# Fitting an antibody to a charged site on a DUF6233 protein

A surface that mixes acidic and basic side chains is awkward to bind. Covering a charge strips away its water, so a binder must offer polar partners while still fitting closely. Our target, a DUF6233 domain-containing protein from Streptomyces, poses this problem to an antibody Fv.

Target sequence: MRTRRLPGRPPQPAPGWVVRPAPERRGRTVVHDAACRHAAGGGTELGTQEAMDALMRDGARACTDCDAAAVLVPALELGQGHG

Starting Fv: VH: EVQLVQSGAEVKKPGASVKVSCKASGYNITKKATYWVRQAPGQGLEWIGEIFLEDDYINFNEKFKSRATLTVDTSTSTAYLELSSLRSEDTAVYYCARGSRLDYWGQGTLVTVSS VL: DIQMTQSPSSLSASVGDRVTITCKASQNVRLNFAWFQQKPGKAPKGLIRSITTLESGVPSRFSGSGSGTDFTLTISSLQPEDFATYYCQQGYSDPITFGQGTKVEIK

Predicted complex (target, then binder):
Amino acid sequence: MRTRRLPGRPPQPAPGWVVRPAPERRGRTVVHDAACRHAAGGGTELGTQEAMDALMRDGARACTDCDAAAVLVPALELGQGHG
Amino acid sequence: EVQLVQSGAEVKKPGASVKVSCKASGYNITKKATYWVRQAPGQGLEWIGEIFLEDDYINFNEKFKSRATLTVDTSTSTAYLELSSLRSEDTAVYYCARGSRLDYWGQGTLVTVSS
Amino acid sequence: DIQMTQSPSSLSASVGDRVTITCKASQNVRLNFAWFQQKPGKAPKGLIRSITTLESGVPSRFSGSGSGTDFTLTISSLQPEDFATYYCQQGYSDPITFGQGTKVEIK
């Protein structure tokens, strides 16, 4: 479905999540909420759907120190089996 | 319910060391960072450092790095701050707090350093 | 180090007053900005995280606003239990730093 703003990108909501390499394990990634101190100074900013997509990749985890695990893991479990 | 209970007040002489304990209940201490913050009498808050076992991560305010040690005993769910080479300006209430959000705090431990 | 400068350092107010406290960061702290309340003899208590999000159990009379370097805590109608010292805090860059505090006293 197209919007009336197709030639320019629609305004994007502020990112709520950040993905970065896991510090304890090479080749793995971790998703944090955007305010998480353990993501400060690095990583790729993601919207919620992008963060959920990132968690579906092999070797990804959600940070338990911030809201990422508490919010995203239940959302993924409810959404499993959807394309 | 989440709770952080700290060890009792300490009186130390300059040059000594102190070890403050922080017993966590109601959560897995390895899944949240433990932060240490102090407050000198009548003053504001000063971050000392943090330890987060899930990330295999310990970090210090550079001011304390040479004198501070942070550990966690997972079998007792207890975090420790040890501060050595104490001076009178280390007199403060020392707090532990849970997580990057500092959402639960211990009751504080007064450490008094005097001759 | 990121300096966190609160204004005012203290204020006197009456129950029912609207209170505004500001905090300026010396550098952009993104979303890693919080407000804490501390009563005498007690540990600090989180009020607002991520600039605008009220912590659980915090009354709706508290609100946070701002972005980047300039932040505001507002208490829309001061209550007796709100007389305390308030601290802003950033965790974006090491070391974690707090503002010097704003003491809110009974007029």
């Amino acid at each position: 479905m197209r919007t009336r703003r197709l030639p320019g990108r629609p305004p994007q909501p502020a990112p709520g999540w950040v993905v970065r390499p896991a510090p304890e394990r090479r080749g793995r990634t971790v998703v944090h909420d955007a305010a998480c101190r353990h993501a400060a100074g690095g990583g790729t900013e993601l919207g919620t759907q992008e963060a959920m997509d990132a968690l579906m990749r092999d070797g990804a985890r959600a940070c338990t120190d911030c809201d990422a695990a508490a919010v995203l893991v239940p959302a993924l479990e409810l959404g499993q089996g959807h394309g | 319910e989440v709770q952080l209970v700290q060890s009792g007040a300490e009186v130390k002489k300059p040059g000594a060391s102190v070890k403050v304990s922080c017993k966590a209940s109601g959560y897995n201490i390895t899944k949240k960072a433990t932060y240490w913050v102090r407050q000198a009498p009548g003053q504001g808050l000063e971050w000392i450092g943090e330890i987060f076992l899930e990330d295999d991560y310990i970090n210090f305010n550079e001011k304390f790095k040479s004198r501070a040690t942070l550990t966690v005993d997972t079998s007792t769910s207890t975090a420790y701050l040890e501060l050595s080479s104490l001076r009178s300006e280390d007199t403060a209430v020392y707090y532990c707090a849970r997580g990057s959000r500092l959402d639960y705090w211990g009751q504080g431990t007064l450490v008094t350093v005097s001759s | 180090d990121i300096q966190m400068t609160q204004s005012p350092s203290s204020l006197s107010a009456s129950v029912g007053d609207r209170v505004t406290i500001t905090c300026k960061a010396s550098q952009n702290v993104r979303l890693n900005f919080a407000w804490f309340q501390q009563k005498p003899g007690k540990a600090p208590k989180g009020l607002i995280r991520s600039i605008t999000t009220l912590e659980s159990g915090v009354p709706s009379r508290f609100s946070g606003s701002g972005s980047g370097t300039d932040f505001t805590l507002t208490i829309s109608s001061l209550q007796p239990e709100d007389f305390a010292t308030y601290y802003c805090q950033q965790g974006y860059s090491d070391p974690i730093t707090f503002g010097q505090g704003t003491k809110v006293e009974i007029k």

Binder residues carry H: (heavy) or L: (light), and target residues have no prefix. Numbering is sequential along each chain. The site includes helical R37, H38, A40 and D67, strand residue R61, and loop residues A35, T64 and D65.

All structures and effects on binding here are computed, not measured. Each mutant is built from and compared with the reference, the best design so far.

## H:F52→A

The binder receives H:F52→A, and the predicted outcome is a large decline in binding. In CDR-H2, the phenylalanine lies against H38, C63 and D65. With alanine, no reliable pose emerges, suggesting that a methyl group cannot replace the ring's broad surface.

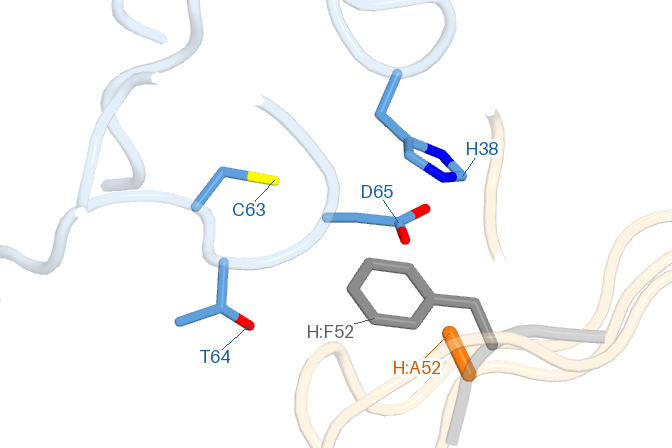
H:F52→A beside H38, C63, T64 and D65, with the old side chain gray, the new one orange and target residues blue. Dashes in these pictures mark polar contacts in a single prediction; the discussion ignores those that don't recur across predictions.

## H:F52→L, H:N59→I, L:L31→R and L:G91→H

The predicted consequence of these four swaps is weakened binding. In the reference, H:F52 covers H38, H:N59 grazes R37, L:L31 touches A35 and the L:G91 backbone hydrogen-bonds to R37. The mutant's pose is too uncertain to single out a cause.

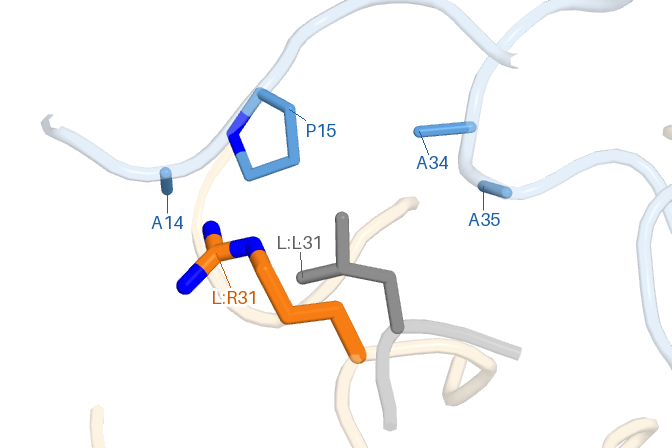
L:L31→R with A14, P15, A34 and A35.

## H:Y57→F

Carrying H:Y57→F, the binder is expected to bind about as well as the reference. Either ring rests on H38, so this CDR-H2 hydroxyl appears dispensable. H:Y35 gains a hydrogen bond to R37 without evident benefit, and the swap is not kept.

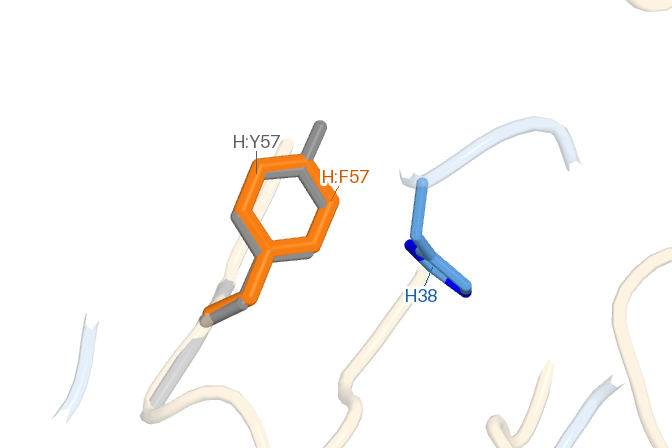
H:Y57→F beside H38, with the old binder laid onto the new pose.

## H:F52→Y and H:G99→E

With H:F52→Y and H:G99→E, predicted binding declines. No dependable pose is found. The added hydroxyl may crowd the surface around H38, or glutamate may repel D65, which the CDR-H3 glycine just brushes. We cannot separate these possibilities.

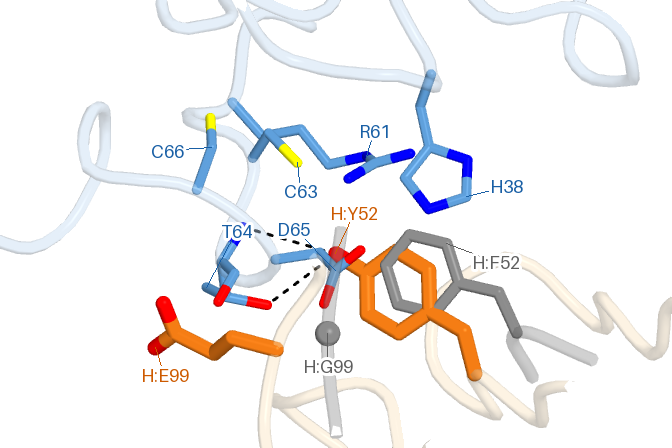
H:F52→Y and H:G99→E with H38, R61 and C63 through C66.

## H:S100→A

The modelled consequence of H:S100→A is greatly strengthened binding. This CDR-H3 serine hydrogen-bonds to D65 through both backbone and side chain. Alanine keeps the backbone bond and settles against H38.

Elsewhere, H:Y35 bonds to R37 and L:L31 reaches A34, while H:K32 loses its bond to the D65 backbone, and H:E50 and H:Y57 stop packing against R37 and H38, respectively. A snug methyl group plausibly outweighs a hydroxyl that must shed water to bind. This mutant becomes the reference.

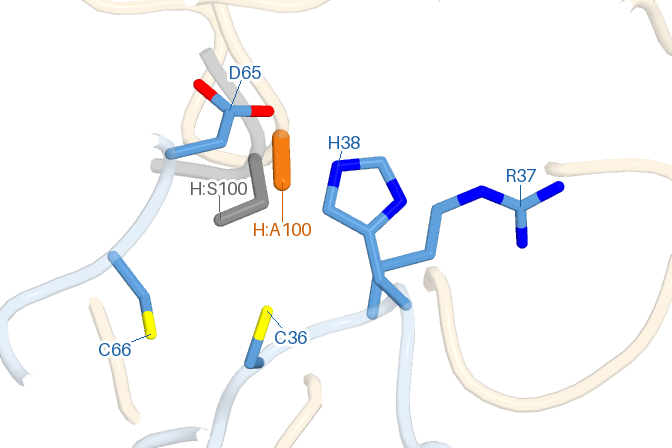
H:S100→A among C36, R37, H38, D65 and C66.

## H:Y35→F and L:N32→V

Carrying H:Y35→F and L:N32→V, the Fv is predicted to be a stronger binder. In CDR-H1, phenylalanine gives up tyrosine's hydrogen bond to R37 but stays against it. In CDR-L1, valine trades a bond to the A35 backbone for packing against A35 and R37. H:R101 also gains a salt bridge to D33 and contact with C66.

Arginine's hydrocarbon stem and flat head can suit nonpolar neighbours, which may explain the gain. Neither swap is isolated, and both carry forward.

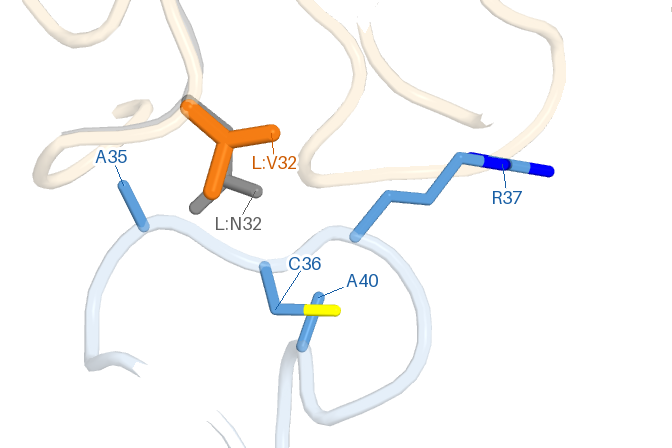
L:N32→V beside A35, C36, R37 and A40.

## H:E54→D, H:D55→L, H:A100→P and L:I96→V

These swaps are made together, and predicted binding falls sharply. In the reference, both acids pair with R61, H:A100 bonds to D65 and L:I96 touches R37. The mutant has no trustworthy pose. Shortening one acid and removing the other could abandon R61, while proline lacks a backbone NH to donate.

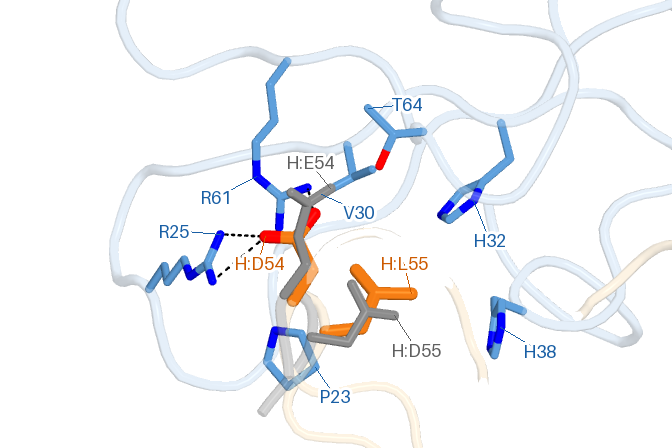
H:D55→L and H:E54→D with P23, R25, V30, H32, H38, R61 and T64.

## H:K31→Q and H:F52→N

The expected consequence of H:K31→Q and H:F52→N is much weaker binding. Glutamine keeps the CDR-H1 backbone bond to T64 but loses lysine's packing there. Asparagine only skims H38 and D65, and H:A100 slips off H38. Losing the ring is a plausible cause, though the other swap may contribute.

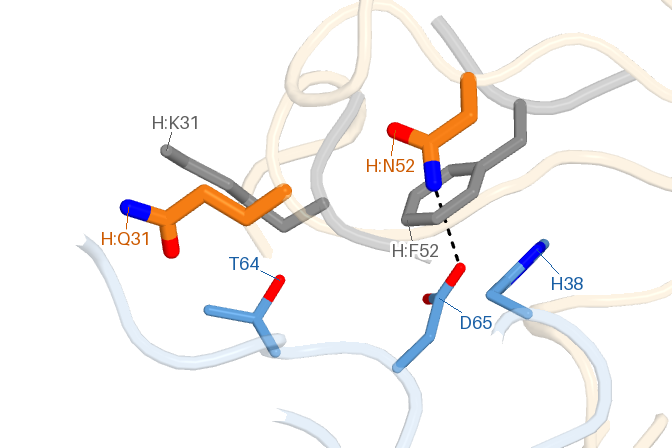
H:F52→N and H:K31→Q near H38, T64 and D65.

## H:G99→Y

Carrying H:G99→Y, the binder is predicted to be far weaker than the reference. Tyrosine reaches R37, and new contacts form with H38, C63 and D65. However, H:A100 loses both H38 and its bond to D65, and H:R101 loses D33. The bulk probably displaces CDR-H3, so an added contact can cost more than it brings.

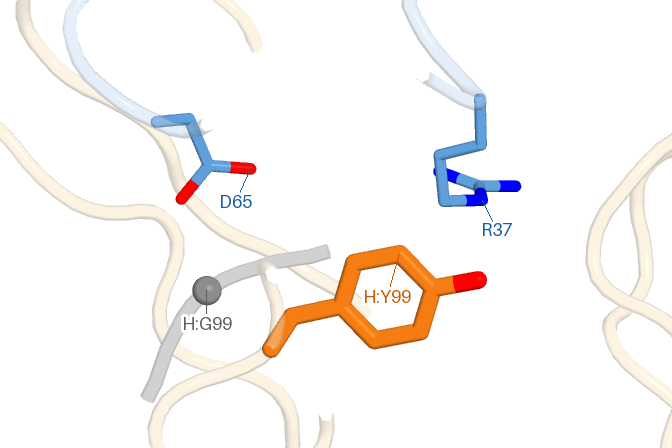
H:G99→Y with R37 and D65.

## H:K31→Y, H:F35→L, H:F52→K and H:R101→K

After these four swaps, the computed outcome is a decline in binding. H:Y31 keeps its backbone bond to T64 without the packing, H:L35 falls away from R37, and H:K101 holds D67 but loses D33 and C66. H:K52 gains a salt bridge to D65, yet leaves H38 and approaches the like-charged R61. The new ion pair apparently cannot offset the combined losses.

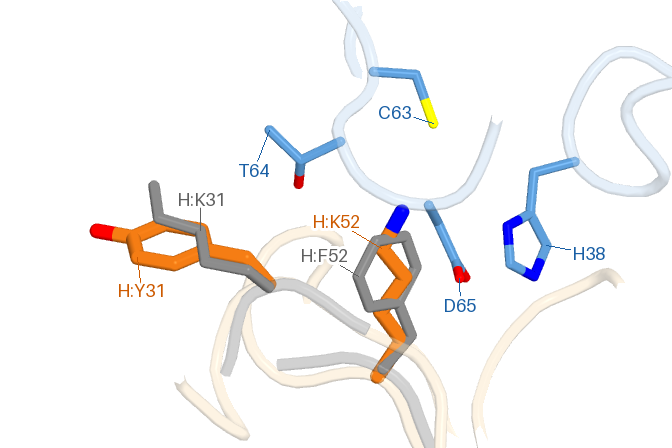
H:F52→K and H:K31→Y with H38, C63, T64 and D65.

## H:A100→R and L:Y92→F

The predicted consequence of H:A100→R and L:Y92→F is greatly weakened binding. The reference has alanine against H38 and the CDR-L3 tyrosine against A40, whereas the mutant's placement is uncertain. Arginine may be too large for alanine's niche, with R37 nearby to repel it, but the lost hydroxyl could also matter.

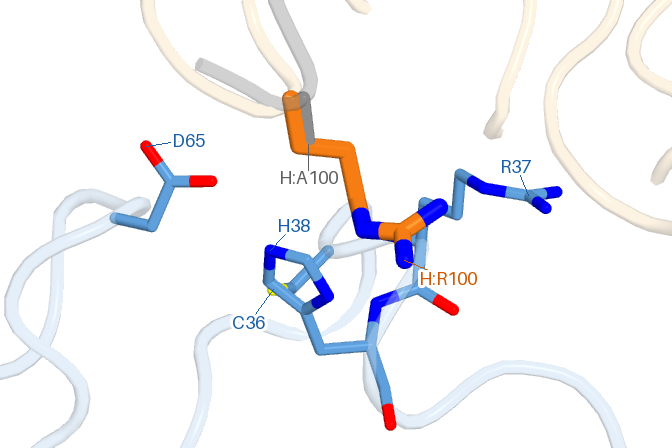
H:A100→R with C36, R37, H38 and D65, the mutant laid onto the earlier pose.

## H:K32→R, H:L102→M, L:T52→S and L:I96→V

Carrying these swaps, the Fv is expected to bind more strongly. H:R32 retains lysine's bond to the T64 backbone and its packing against D65, and adds a salt bridge to D65. L:V96 still touches R37, as H:A100 now does too. Neither H:102 nor L:52 makes lasting target contact, before or after.

Arginine's broad charged head pairs well with a carboxylate, making it an attractive but unproven explanation. All four swaps enter the reference.

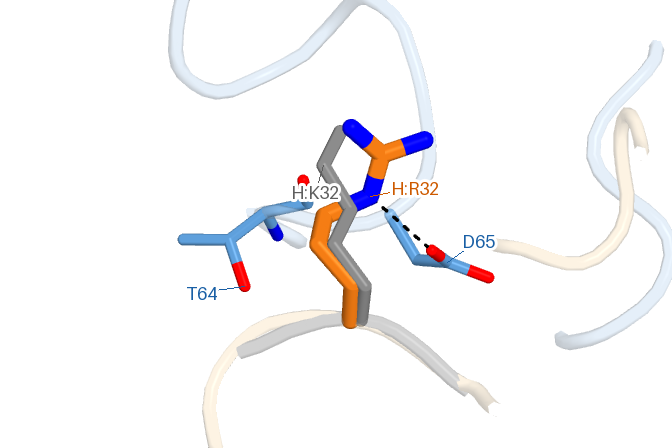
H:K32→R beside T64 and D65.

## H:R101→L and L:S50→N

The binder receives H:R101→L and L:S50→N, and predicted binding declines. Leucine forfeits the salt bridge to D67 and merely grazes D65, while L:V96 loses R37. In CDR-L2, asparagine bonds to D33 and meets A35 more fully than serine does. These gains seem insufficient to replace the charge pair.

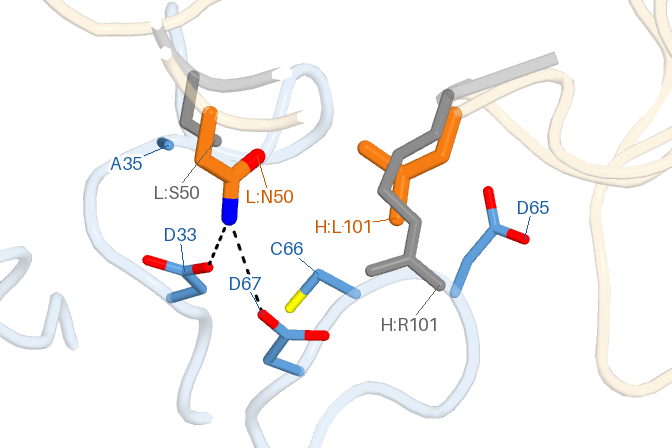
L:S50→N and H:R101→L with D33, A35, D65, C66 and D67.

## L:G91→Y

The modelled consequence of L:G91→Y is weakened binding. This CDR-L3 position keeps its backbone bond to R37 and adds ring packing, but L:V96 loses its own contact with R37. The space around that arginine is probably already well filled.

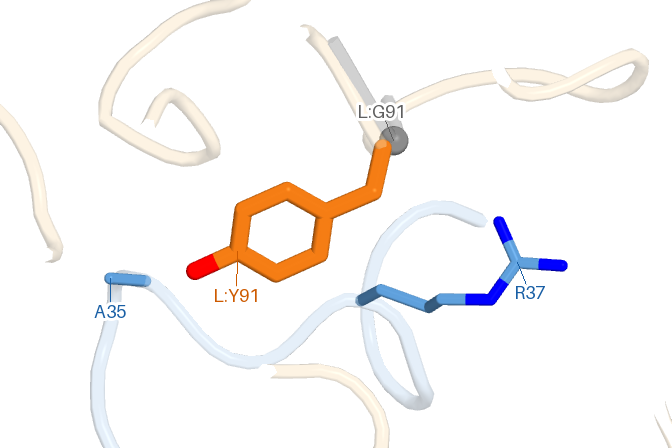
L:G91→Y beside A35 and R37.

## H:F52→V

Carrying H:F52→V, the binder is predicted to be much weaker. Valine scarcely reaches H38 and misses D65. H:K31 stops packing against T64 and H:E54 loses its bond to it, although H:R32 gains contact with T64 and H:E50 with H38. Being hydrophobic seems insufficient here without the ring's size and shape.

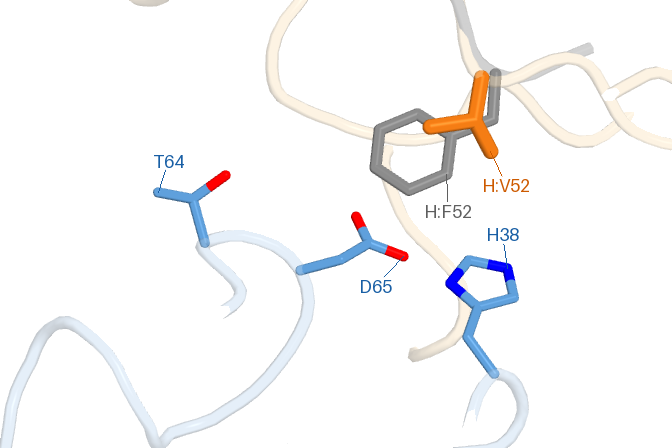
H:F52→V with H38, T64 and D65.

## H:R32→T, H:A33→S, H:F52→L and L:G91→Y

With these swaps, the predicted outcome is a steep decline in binding. H:S33 adds a hydrogen bond to D65, but H:T32 largely withdraws from T64 and D65, losing the salt bridge. H:L52 keeps only H38, and H:E50 approaches the like-charged D65. L:Y91 again packs against R37 as L:V96 lets go. The cost is likely shared.

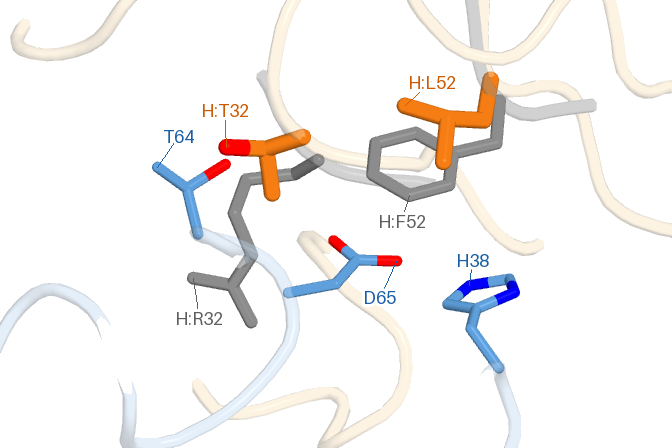
H:R32→T and H:F52→L near H38, T64 and D65.

## What this target asks of a binder

The best design carries H:K32→R, H:Y35→F, H:S100→A, H:L102→M, L:N32→V, L:T52→S and L:I96→V. It is predicted to bind far better than the starting Fv, with a confidently modelled interface.

Final Fv: VH: EVQLVQSGAEVKKPGASVKVSCKASGYNITKRATFWVRQAPGQGLEWIGEIFLEDDYINFNEKFKSRATLTVDTSTSTAYLELSSLRSEDTAVYYCARGARMDYWGQGTLVTVSS VL: DIQMTQSPSSLSASVGDRVTITCKASQNVRLVFAWFQQKPGKAPKGLIRSISTLESGVPSRFSGSGSGTDFTLTISSLQPEDFATYYCQQGYSDPVTFGQGTKVEIK

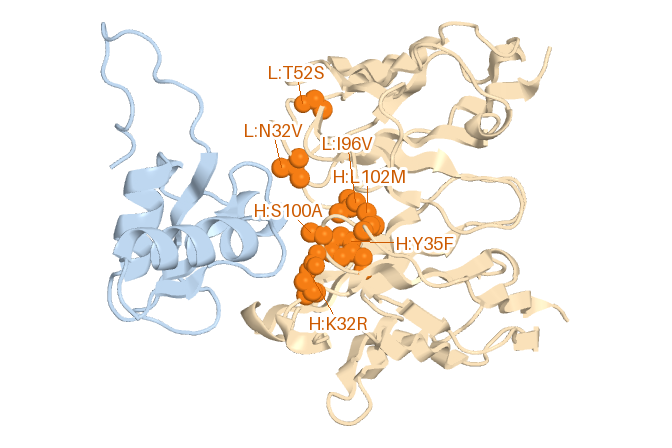
The final complex, with the target pale blue, the binder pale orange and changed side chains as orange spheres.

The predictions favor phenylalanine at H:52, spanning H38 and D65, and alanine at H:100, the clearest single gain. Around R37, they favor nonpolar H:F35, L:V32 and L:V96, with H:E50 and L:D94 answering the charge.

The favored design also pairs H:R32 with D65, H:R101 and L:R49 with D67, and H:E54 and H:D55 with R61, though none is tested alone. Backbone hydrogen bonds from H:31, H:33, H:100 and L:91 hold T64, D65 and R37.

The predictions argue against shrinking H:F52, replacing H:G99 or L:G91 with a bulky ring, and adding a contact at the expense of neighbours that already fit.